# Editing a helical minibinder against a bacterial phosphatase

The target is a phosphatase from Pseudomonadota, or possibly one domain of it: MNHPPKEHAQRVVESFSRIISASAATHIGQKHMLELQWLIESAIANAVHEELQQITHQVDKLSGALHHAAKRFEPNQPAE

The starting binder is a 72-residue minibinder: SSVREKVIKKAIVIALVLFLKILPDEGEDEEEEDEEEEVPLRKEIISALAKALEEEGGSPEFIEALKEEVSQ

Here is the predicted structure of the unmutated complex.
Amino acid sequence: MNHPPKEHAQRVVESFSRIISASAATHIGQKHMLELQWLIESAIANAVHEELQQITHQVDKLSGALHHAAKRFEPNQPAE
Amino acid sequence: SSVREKVIKKAIVIALVLFLKILPDEGEDEEEEDEEEEVPLRKEIISALAKALEEEGGSPEFIEALKEEVSQ
Repeated sequence: MNHPPKEHAQRVVESFSRIISASAATHIGQKHMLELQWLIESAIANAVHEELQQITHQVDKLSGALHHAAKRFEPNQPAE
Repeated sequence: SSVREKVIKKAIVIALVLFLKILPDEGEDEEEEDEEEEVPLRKEIISALAKALEEEGGSPEFIEALKEEVSQ
């Protein structure tokens, strides 16, 4: 289940509503508070996805470099 | 590695920017006649969000970096 992003966003919004003034909370309203929670959840999910893609790309590059280096240790020497 | 902290920091900045676009900031808040008396609603929102994320339990270094980014 997608626990962390949703619960994370919910806790942030609850803390946010305790910190802001009562006047600010009334001005924002419940509708926009829910939209803030959704925005935070979506932003976390997107950022995690993007970072995982960058890490996967770097791992692929490293794997290629290791395979290339491994070929240099083969006993197959060319004539010079 | 600090991959989790970088992800959360980026997500926070994006969420803040999008949230500020949702709020009506040019016609709904007409209470700033004293342009120096109170922190504008926008700055209050940014500051409160940063503090809420601090309560969420980020690392001290991450929380400091976020506060610098928000303070402009």

The site of interest is mostly helical. It offers hydrophobic side chains, including target Phe16, Ile19, Ile28, Leu36, Leu39 and Ile40, alongside polar and charged ones such as Ser15, Arg18, Ser21 and Glu51. The binder has two main helices joined by a long acidic loop.

Every structure and binding outcome here is computed, with no experimental measurement behind it. Each mutant is made from the parent sequence, meaning the best design so far, and is compared with it. Edits always refer to binder residues. The starting binder cannot be placed reliably on the target, so its contacts are unknown.

## The binder's two helices

The first mutant is Val7Asn + Lys10Leu + Ala15Ile + Glu44Asp, with three edits in helix 1 and the last in helix 2. None of the old residues has a known partner. This binder is predicted to hold the target more loosely than the parent sequence does, and its placement is also uncertain. Asparagine is a poor helix former and isoleucine needs much more room than alanine, but no single edit can be blamed.

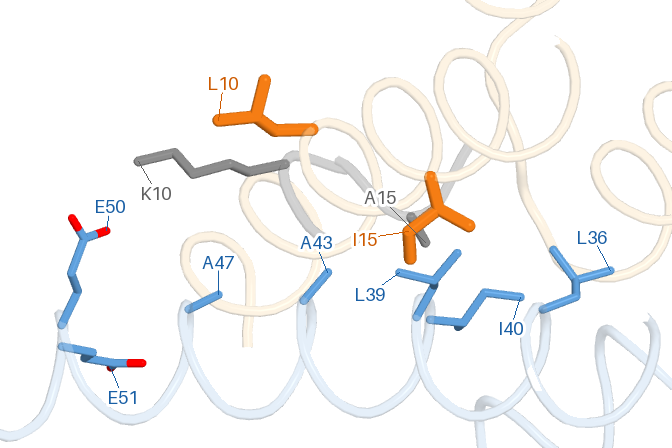
Ala15Ile and Lys10Leu, with old side chains in gray, new ones in orange, and target residues including Leu39, Ile40, Ala43 and Ala47 in blue. Here and below, any dashes link polar atoms that lie close in one sampled model; some don't hold up in repeat predictions, and the text doesn't count them.

Leu18Phe + Leu23Gln + Glu44Arg changes one residue each in helix 1, the loop and helix 2. The predicted outcome is a loss of affinity. No dependable pose emerges to show whether the added ring, the more polar loop or the charge reversal is responsible.

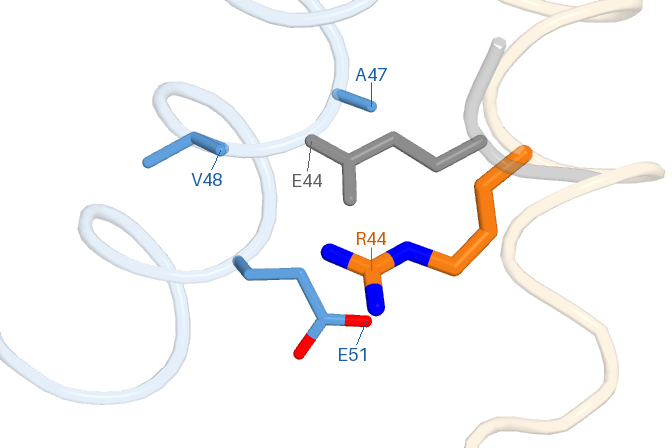
Glu44Arg near target Ala47, Val48 and Glu51, with the old binder laid onto the new pose.

Ile45Tyr + Ala48Leu + Leu53Trp enlarges three side chains on helix 2. With these edits, computed binding goes down. The new contacts are unknown, although so much added bulk could plausibly hinder packing within the binder or against the target.

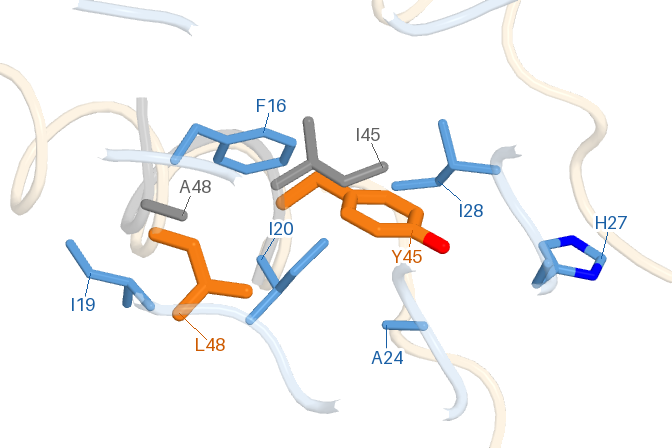
Ala48Leu and Ile45Tyr beside target Phe16, Ile19, Ile20 and Ile28.

Phe19Tyr + Ala52Pro + Glu55Leu adds a hydroxyl to a ring on helix 1 and replaces a small residue and an acidic one on helix 2. The combination is predicted to disfavor binding, and the binder's position stays unresolved. Proline is a reasonable suspect, since it lacks the backbone NH that a helix uses for hydrogen bonding, but it is not tested alone.

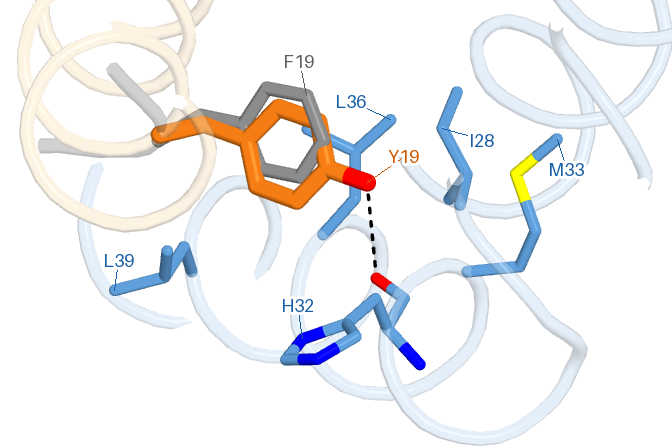
Phe19Tyr among target Ile28, His32, Leu36 and Leu39.

Ala48Gly removes just a methyl group from helix 2. This mutant is expected to bind about as well as the parent sequence, and the edit is not kept. Neither design has a trustworthy pose, so the tie says little about what the methyl would contribute to a well-formed interface.

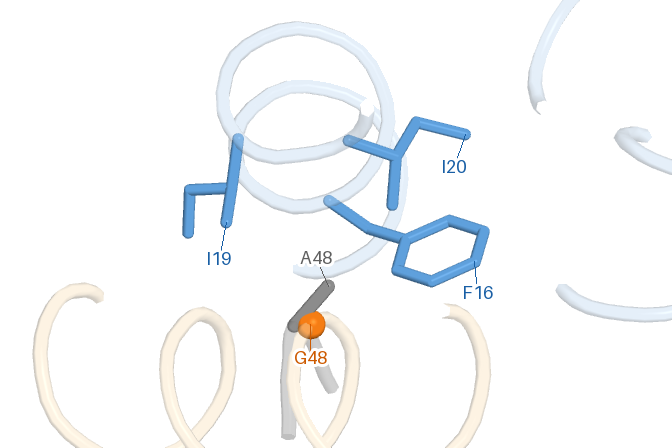
Ala48Gly next to target Phe16, Ile19 and Ile20.

Ala11Phe + Phe19Ser + Ala52Arg + Glu56Asp turns two alanines into large residues, removes an aromatic ring and shortens an acid. The prediction is lower affinity. The edits redistribute a good deal of volume across both helices, but there are no reliable contacts to explain the loss.

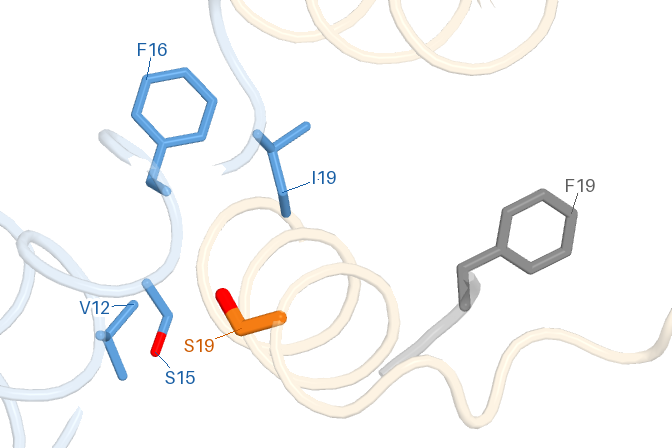
Phe19Ser with target Val12, Ser15, Phe16 and Ile19, the old binder superimposed on the new pose.

Ala48Glu + Lys51Gln + Glu56Gln adds one charge to helix 2 and neutralizes two others. Modelled binding falls, again without a settled pose. One possibility is that position 48 does not tolerate a long, charged side chain, though the two glutamines could also contribute.

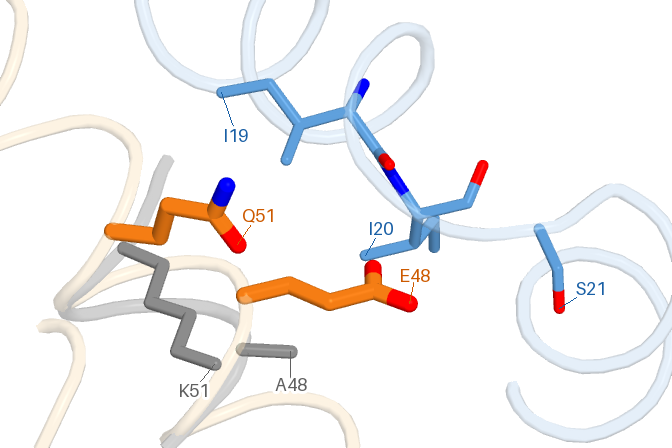
Ala48Glu and Lys51Gln near target Ile19, Ile20 and Ser21, with the old binder overlaid on the new pose.

## The connecting loop and the helices on either side

Leu18Gln swaps a hydrophobic side chain on helix 1 for a polar one of similar size. Its predicted influence on binding is roughly neutral, and the parent sequence keeps its leucine. With the binder still unplaced, this is weak evidence that the leucine is dispensable.

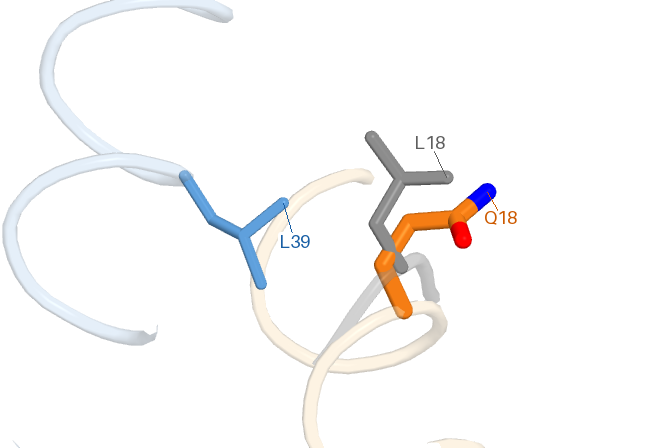
Leu18Gln beside target Leu39.

Leu23Phe + Asp29Glu + Glu44Lys enlarges two loop residues and reverses a charge on helix 2. The mutant is predicted to bind more loosely, and its contacts cannot be assigned. Both mutants with a positive residue at position 44 have now lost ground, although each carries other edits.

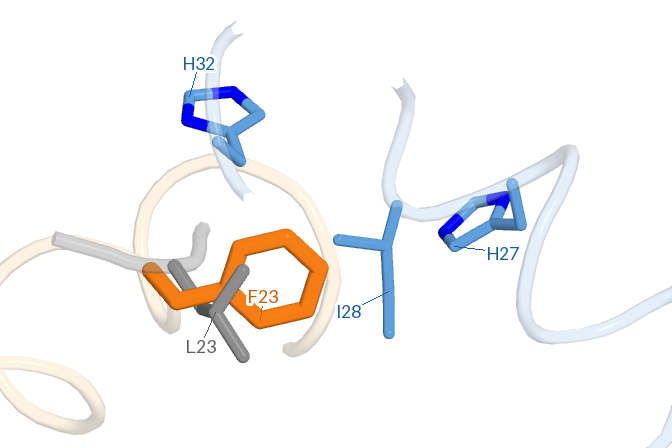
Leu23Phe near target His27, Ile28 and His32.

Ala48His puts an imidazole ring on helix 2 and changes nothing else. The computed result is a loss of affinity, which this time belongs to one edit. No reliable pose shows the cause. However, glycine is tolerated here, while leucine, glutamate and histidine all appear in poorer designs, which suggests a size limit.

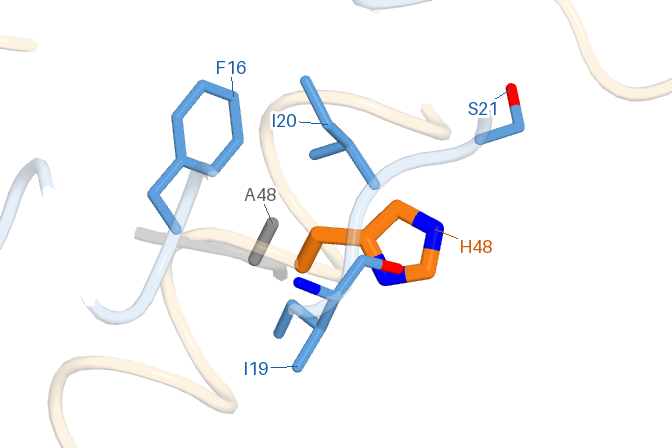
Ala48His alongside target Phe16, Ile19, Ile20 and Ser21.

Phe19Arg + Leu49Ile + Leu53Met combines an aromatic-to-charged swap with two milder hydrophobic swaps. Predicted binding goes down, and the placement remains doubtful. Arginine is the sharpest chemical change, but its effect cannot be separated from the others.

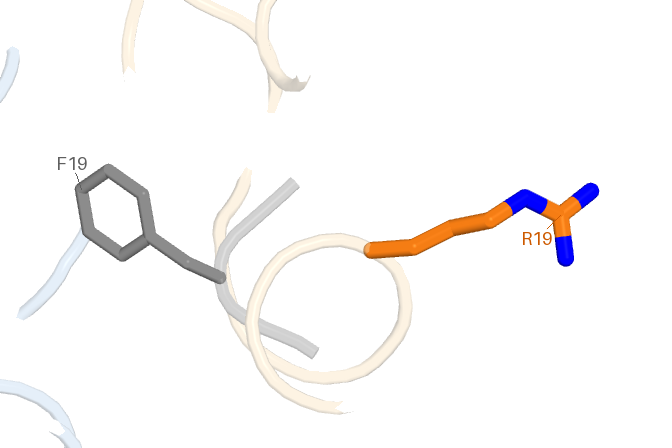
Phe19Arg, with the old binder laid onto the new pose and no target residue near enough to draw.

Val3Leu + Val7Thr + Ala15Gly + Leu41Phe changes three residues on helix 1 and one on helix 2, none with a known partner. These edits are predicted to favor binding strongly, and all four pass into the new parent sequence.

The binder now takes a well-defined pose. Its Phe41 rests against target Ser23, Ala24 and His27, and its Thr7 against target Ala47. Binder Leu3 grazes target Glu51, while binder Gly15 lies just within reach of target Leu39, Ile40 and Ala43. Glycine may let the helices approach more closely, which would fit the poorer result of the mutant containing Ala15Ile, and the phenylalanine ring may supply a broad packing surface. The credit belongs to the four edits as a group.

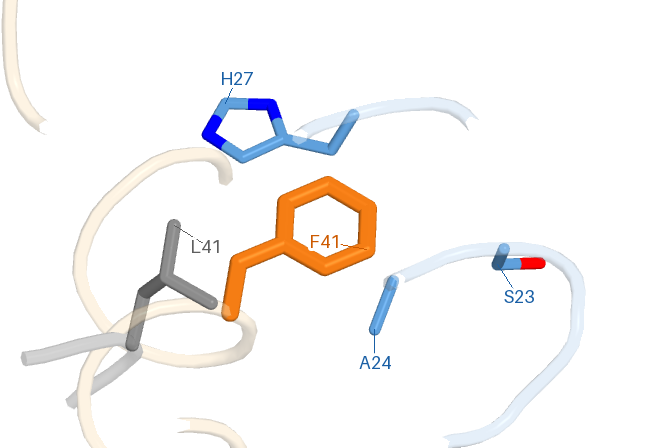
Leu41Phe with target Ser23, Ala24 and His27.

## Helix 2 and the surface around target Ser15 and Ser21

Glu44Asp shortens a side chain by one methylene and keeps its charge. In the parent sequence, Glu44 hydrogen-bonds to both the backbone and the side chain of target Ser21. The mutant is predicted to bind far more loosely, and it no longer has a reliable pose.

Hydrogen bonds depend on distance and direction, so aspartate probably cannot bring its carboxylate to the same spot. Lysine and arginine, tried here earlier, could not accept those bonds either. An edit that looks conservative can be costly when a side chain's reach matters.

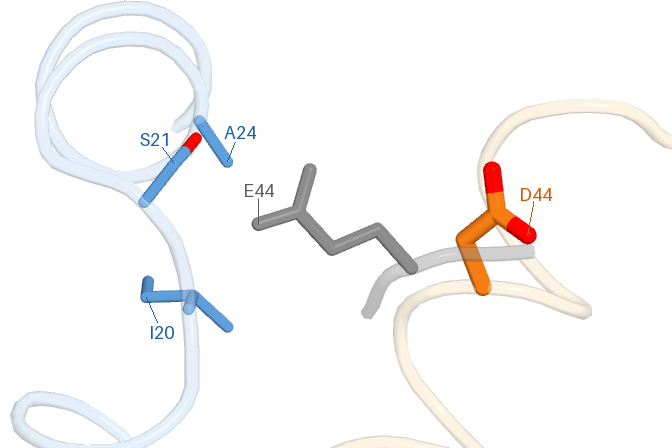
Glu44Asp beside target Ile20, Ser21 and Ala24.

Arg4Gln + Ile45Tyr + Ala48Gln + Glu55Gln alters both helices. Binder Arg4 lies against target Val48 and Glu51, forming a salt bridge with the latter. Binder Ile45 contacts target Phe16 and Ile28, and binder Ala48 contacts target Phe16 and Ile19. Binder Glu55 hydrogen-bonds to target Ser15 and pairs with target Arg18.

The predicted outcome is a large loss of affinity, and the pose becomes uncertain. The edits remove the charges behind the salt bridges and put larger, more polar groups against a hydrophobic patch. Either change could account for the loss, and crowding would agree with the earlier enlargements at positions 45 and 48.

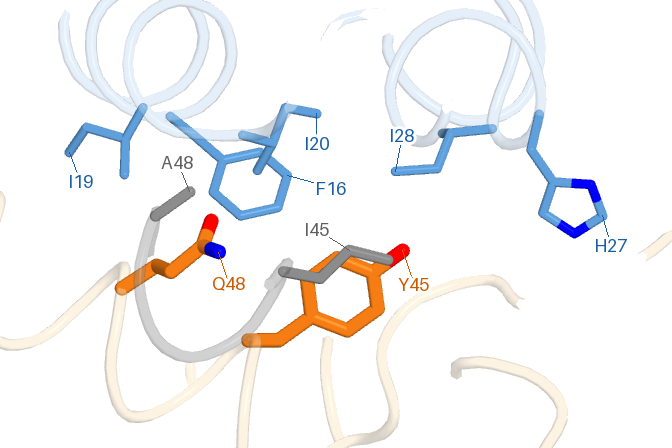
Ile45Tyr and Ala48Gln among target Phe16, Ile19, His27 and Ile28.

Leu16Met + Lys51Gln + Glu56Asn exchanges one hydrophobic residue and neutralizes two charged ones. Binder Leu16 touches target Ile40, and binder Lys51 touches target Ile19. Binder Glu56 lies against target Arg11 and Val12, with a salt bridge to that arginine and a hydrogen bond to target His8. Computed binding goes up, and this mutant becomes the parent sequence.

Met16 makes only light contact with target Val12 and Ile40, while Gln51 still leans on target Ile19. Asn56 gives up the glutamate's polar bonds but stays against target Arg11 and Val12 and hydrogen-bonds to target Ser15. Binder Pro24 also comes into contact with target His32. The new hydrogen bond may help, but the contacts do not clearly explain the gain. Lys51Gln appeared earlier in a poorer mutant, which shows how little a combined result says about any one edit.

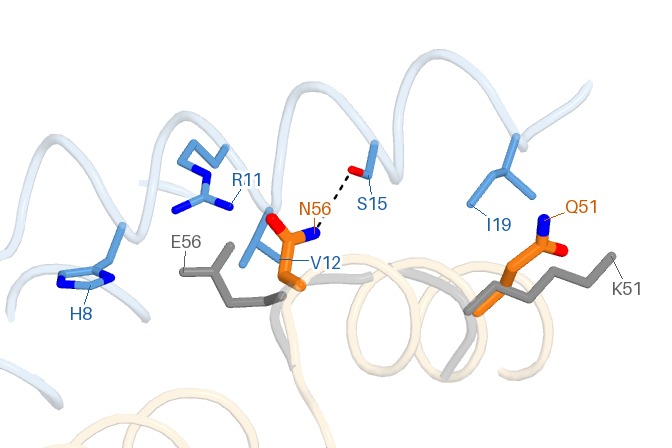
Glu56Asn and Lys51Gln with target His8, Arg11, Val12, Ser15 and Ile19.

## The hydrophobic middle of the interface

Phe19Tyr + Gln51Val + Glu55Asn edits three contact residues. Binder Phe19 sits against target His32 and Leu36, binder Gln51 meets target Ile19, and binder Glu55 hydrogen-bonds to target Ser15. The set is predicted to disfavor binding strongly, leaving no dependable pose. Tyrosine may bury a hydroxyl without a partner, asparagine may fall short of the serine, and valine suits a helix less well than glutamine. These possibilities cannot be told apart here.

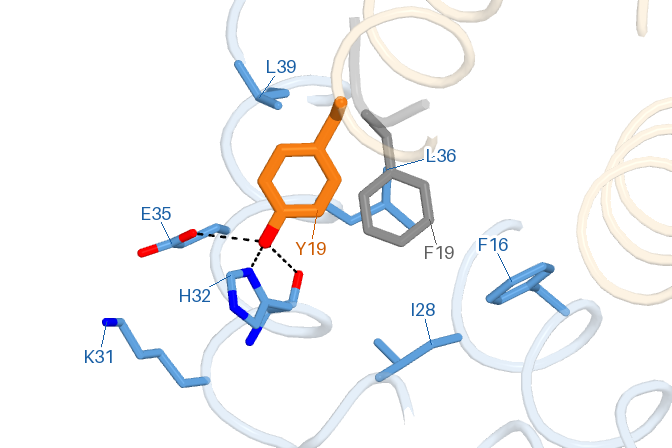
Phe19Tyr with target Phe16, Ile28, His32, Glu35 and Leu36.

Arg4Ala + Leu18Tyr + Phe19His + Ile45Leu falls mostly on helix 1. In the current parent sequence, Arg4 contacts target Val48, Leu18 contacts target Leu39, Phe19 contacts target His32 and Leu36, and Ile45 contacts target Phe16 and Ile28. The prediction is a steep drop in affinity.

The binder shifts on the target, and neither Ala4 nor Tyr18 finds a lasting partner. His19 hydrogen-bonds to target Glu35 and touches target Leu39, while Leu45 keeps the isoleucine's partners. Binder Met16 gains packing against target Leu39 and Ile40, and binder Ala52 against target Val12. However, binder Thr7 leaves target Ala47, and binder Ile8 leaves target His8 and Ile44. The start of helix 1 seems to lose its hold, and the new contacts apparently do not make up for it.

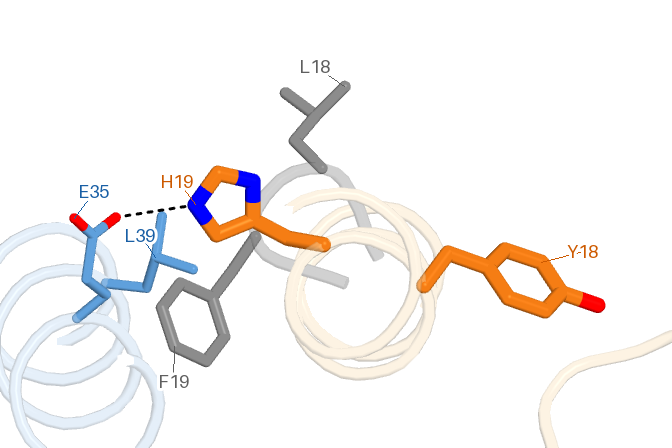
Phe19His and Leu18Tyr near target Glu35 and Leu39, with the old binder superimposed on the new pose.

Ala52Trp places the largest side chain where a methyl group meets target Ser15 and Phe16. Modelled binding goes down sharply, and the binder can no longer be placed with confidence. The indole ring probably has no room between the helices. The earlier mutants carrying proline or arginine here also fit a need for a small, helix-friendly residue.

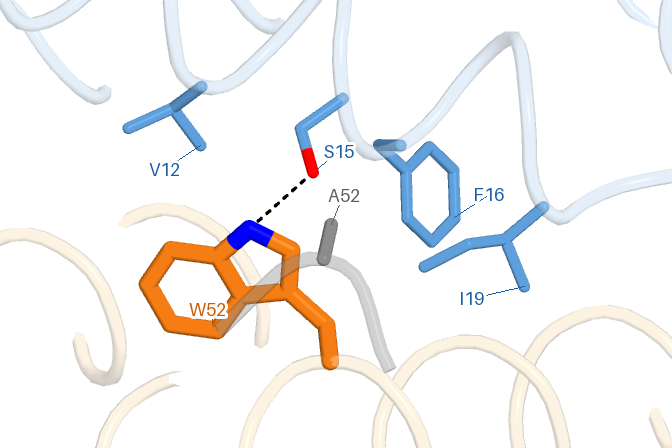
Ala52Trp beside target Val12, Ser15, Phe16 and Ile19.

Ala11Gly removes a methyl group that rests on target Ala43 and Ile44. This edit is predicted to favor binding, and it is carried forward. Gly11 lightly brushes target Ile40, Ala43, Ile44 and Ala47, and binder Thr7 gains contact with target Glu51. Glycine usually costs helix stability, but here it may let helix 1 settle closer to the target. That reading also fits the poorer result of the mutant containing Ala11Phe.

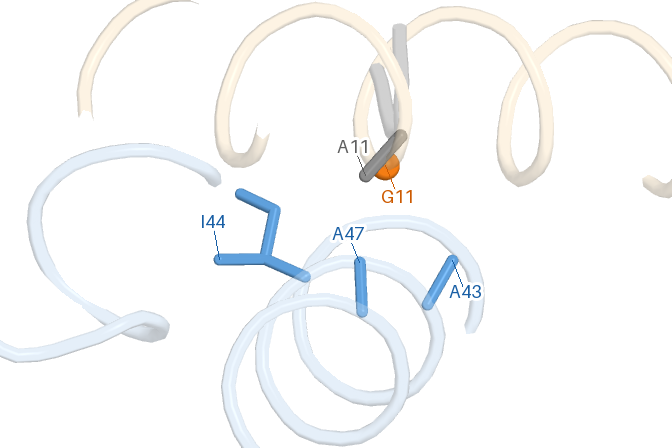
Ala11Gly facing target Ala43, Ile44 and Ala47.

## The whole interface

The best design carries Val3Leu + Val7Thr + Ala11Gly + Ala15Gly + Leu16Met + Leu41Phe + Lys51Gln + Glu56Asn. It has a well-defined modelled interface and is predicted to bind far better than the starting binder.

Its sequence is: SSLREKTIKKGIVIGMVLFLKILPDEGEDEEEEDEEEEVPFRKEIISALAQALEENGGSPEFIEALKEEVSQ

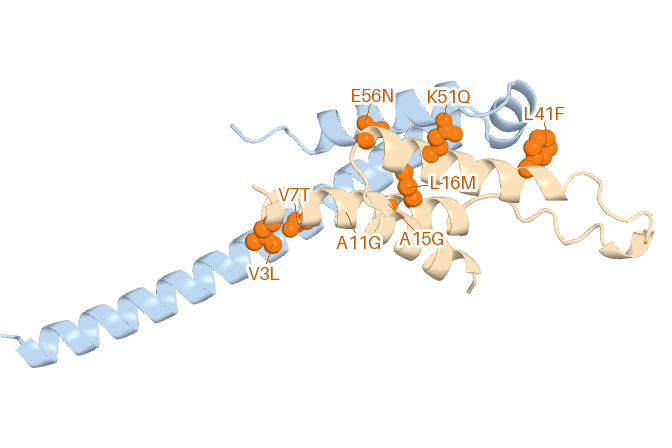
The final complex, with the target in pale blue, the binder in pale orange, and side chains that differ from the start as orange spheres.

The predictions favor a binder with small residues where its helices approach the target: glycine at 11 and 15, opposite target Ile40 and Ala43, and alanine at 48 and 52, over target Phe16. Single edits support this at 11, 48 and 52, while Gly15 is supported only as part of a group.

Around these, the favored design uses larger hydrophobic side chains. Binder Ile8 and Ile12 cover target Ile44, binder Leu18 and Ile22 cover target Leu39, and binder Phe19, Ile45 and Leu49 share the patch formed by target Phe16, Ile28 and Leu36. Binder Phe41 extends the packing to target Ala24 and His27.

Among the polar contacts, the clearest predicted preference is for glutamate at 44, long enough to reach target Ser21. The final model also pairs binder Arg4 and Thr7 with target Glu51, binder Glu55 with target Ser15 and Arg18, and binder Asn56 with target Ser15, though none of these is tested alone.

The predictions argue against adding bulk at 48 or 52 and against shortening Glu44. Less directly, they discourage more polar replacements for Phe19 and removal of the charges at 4 and 55.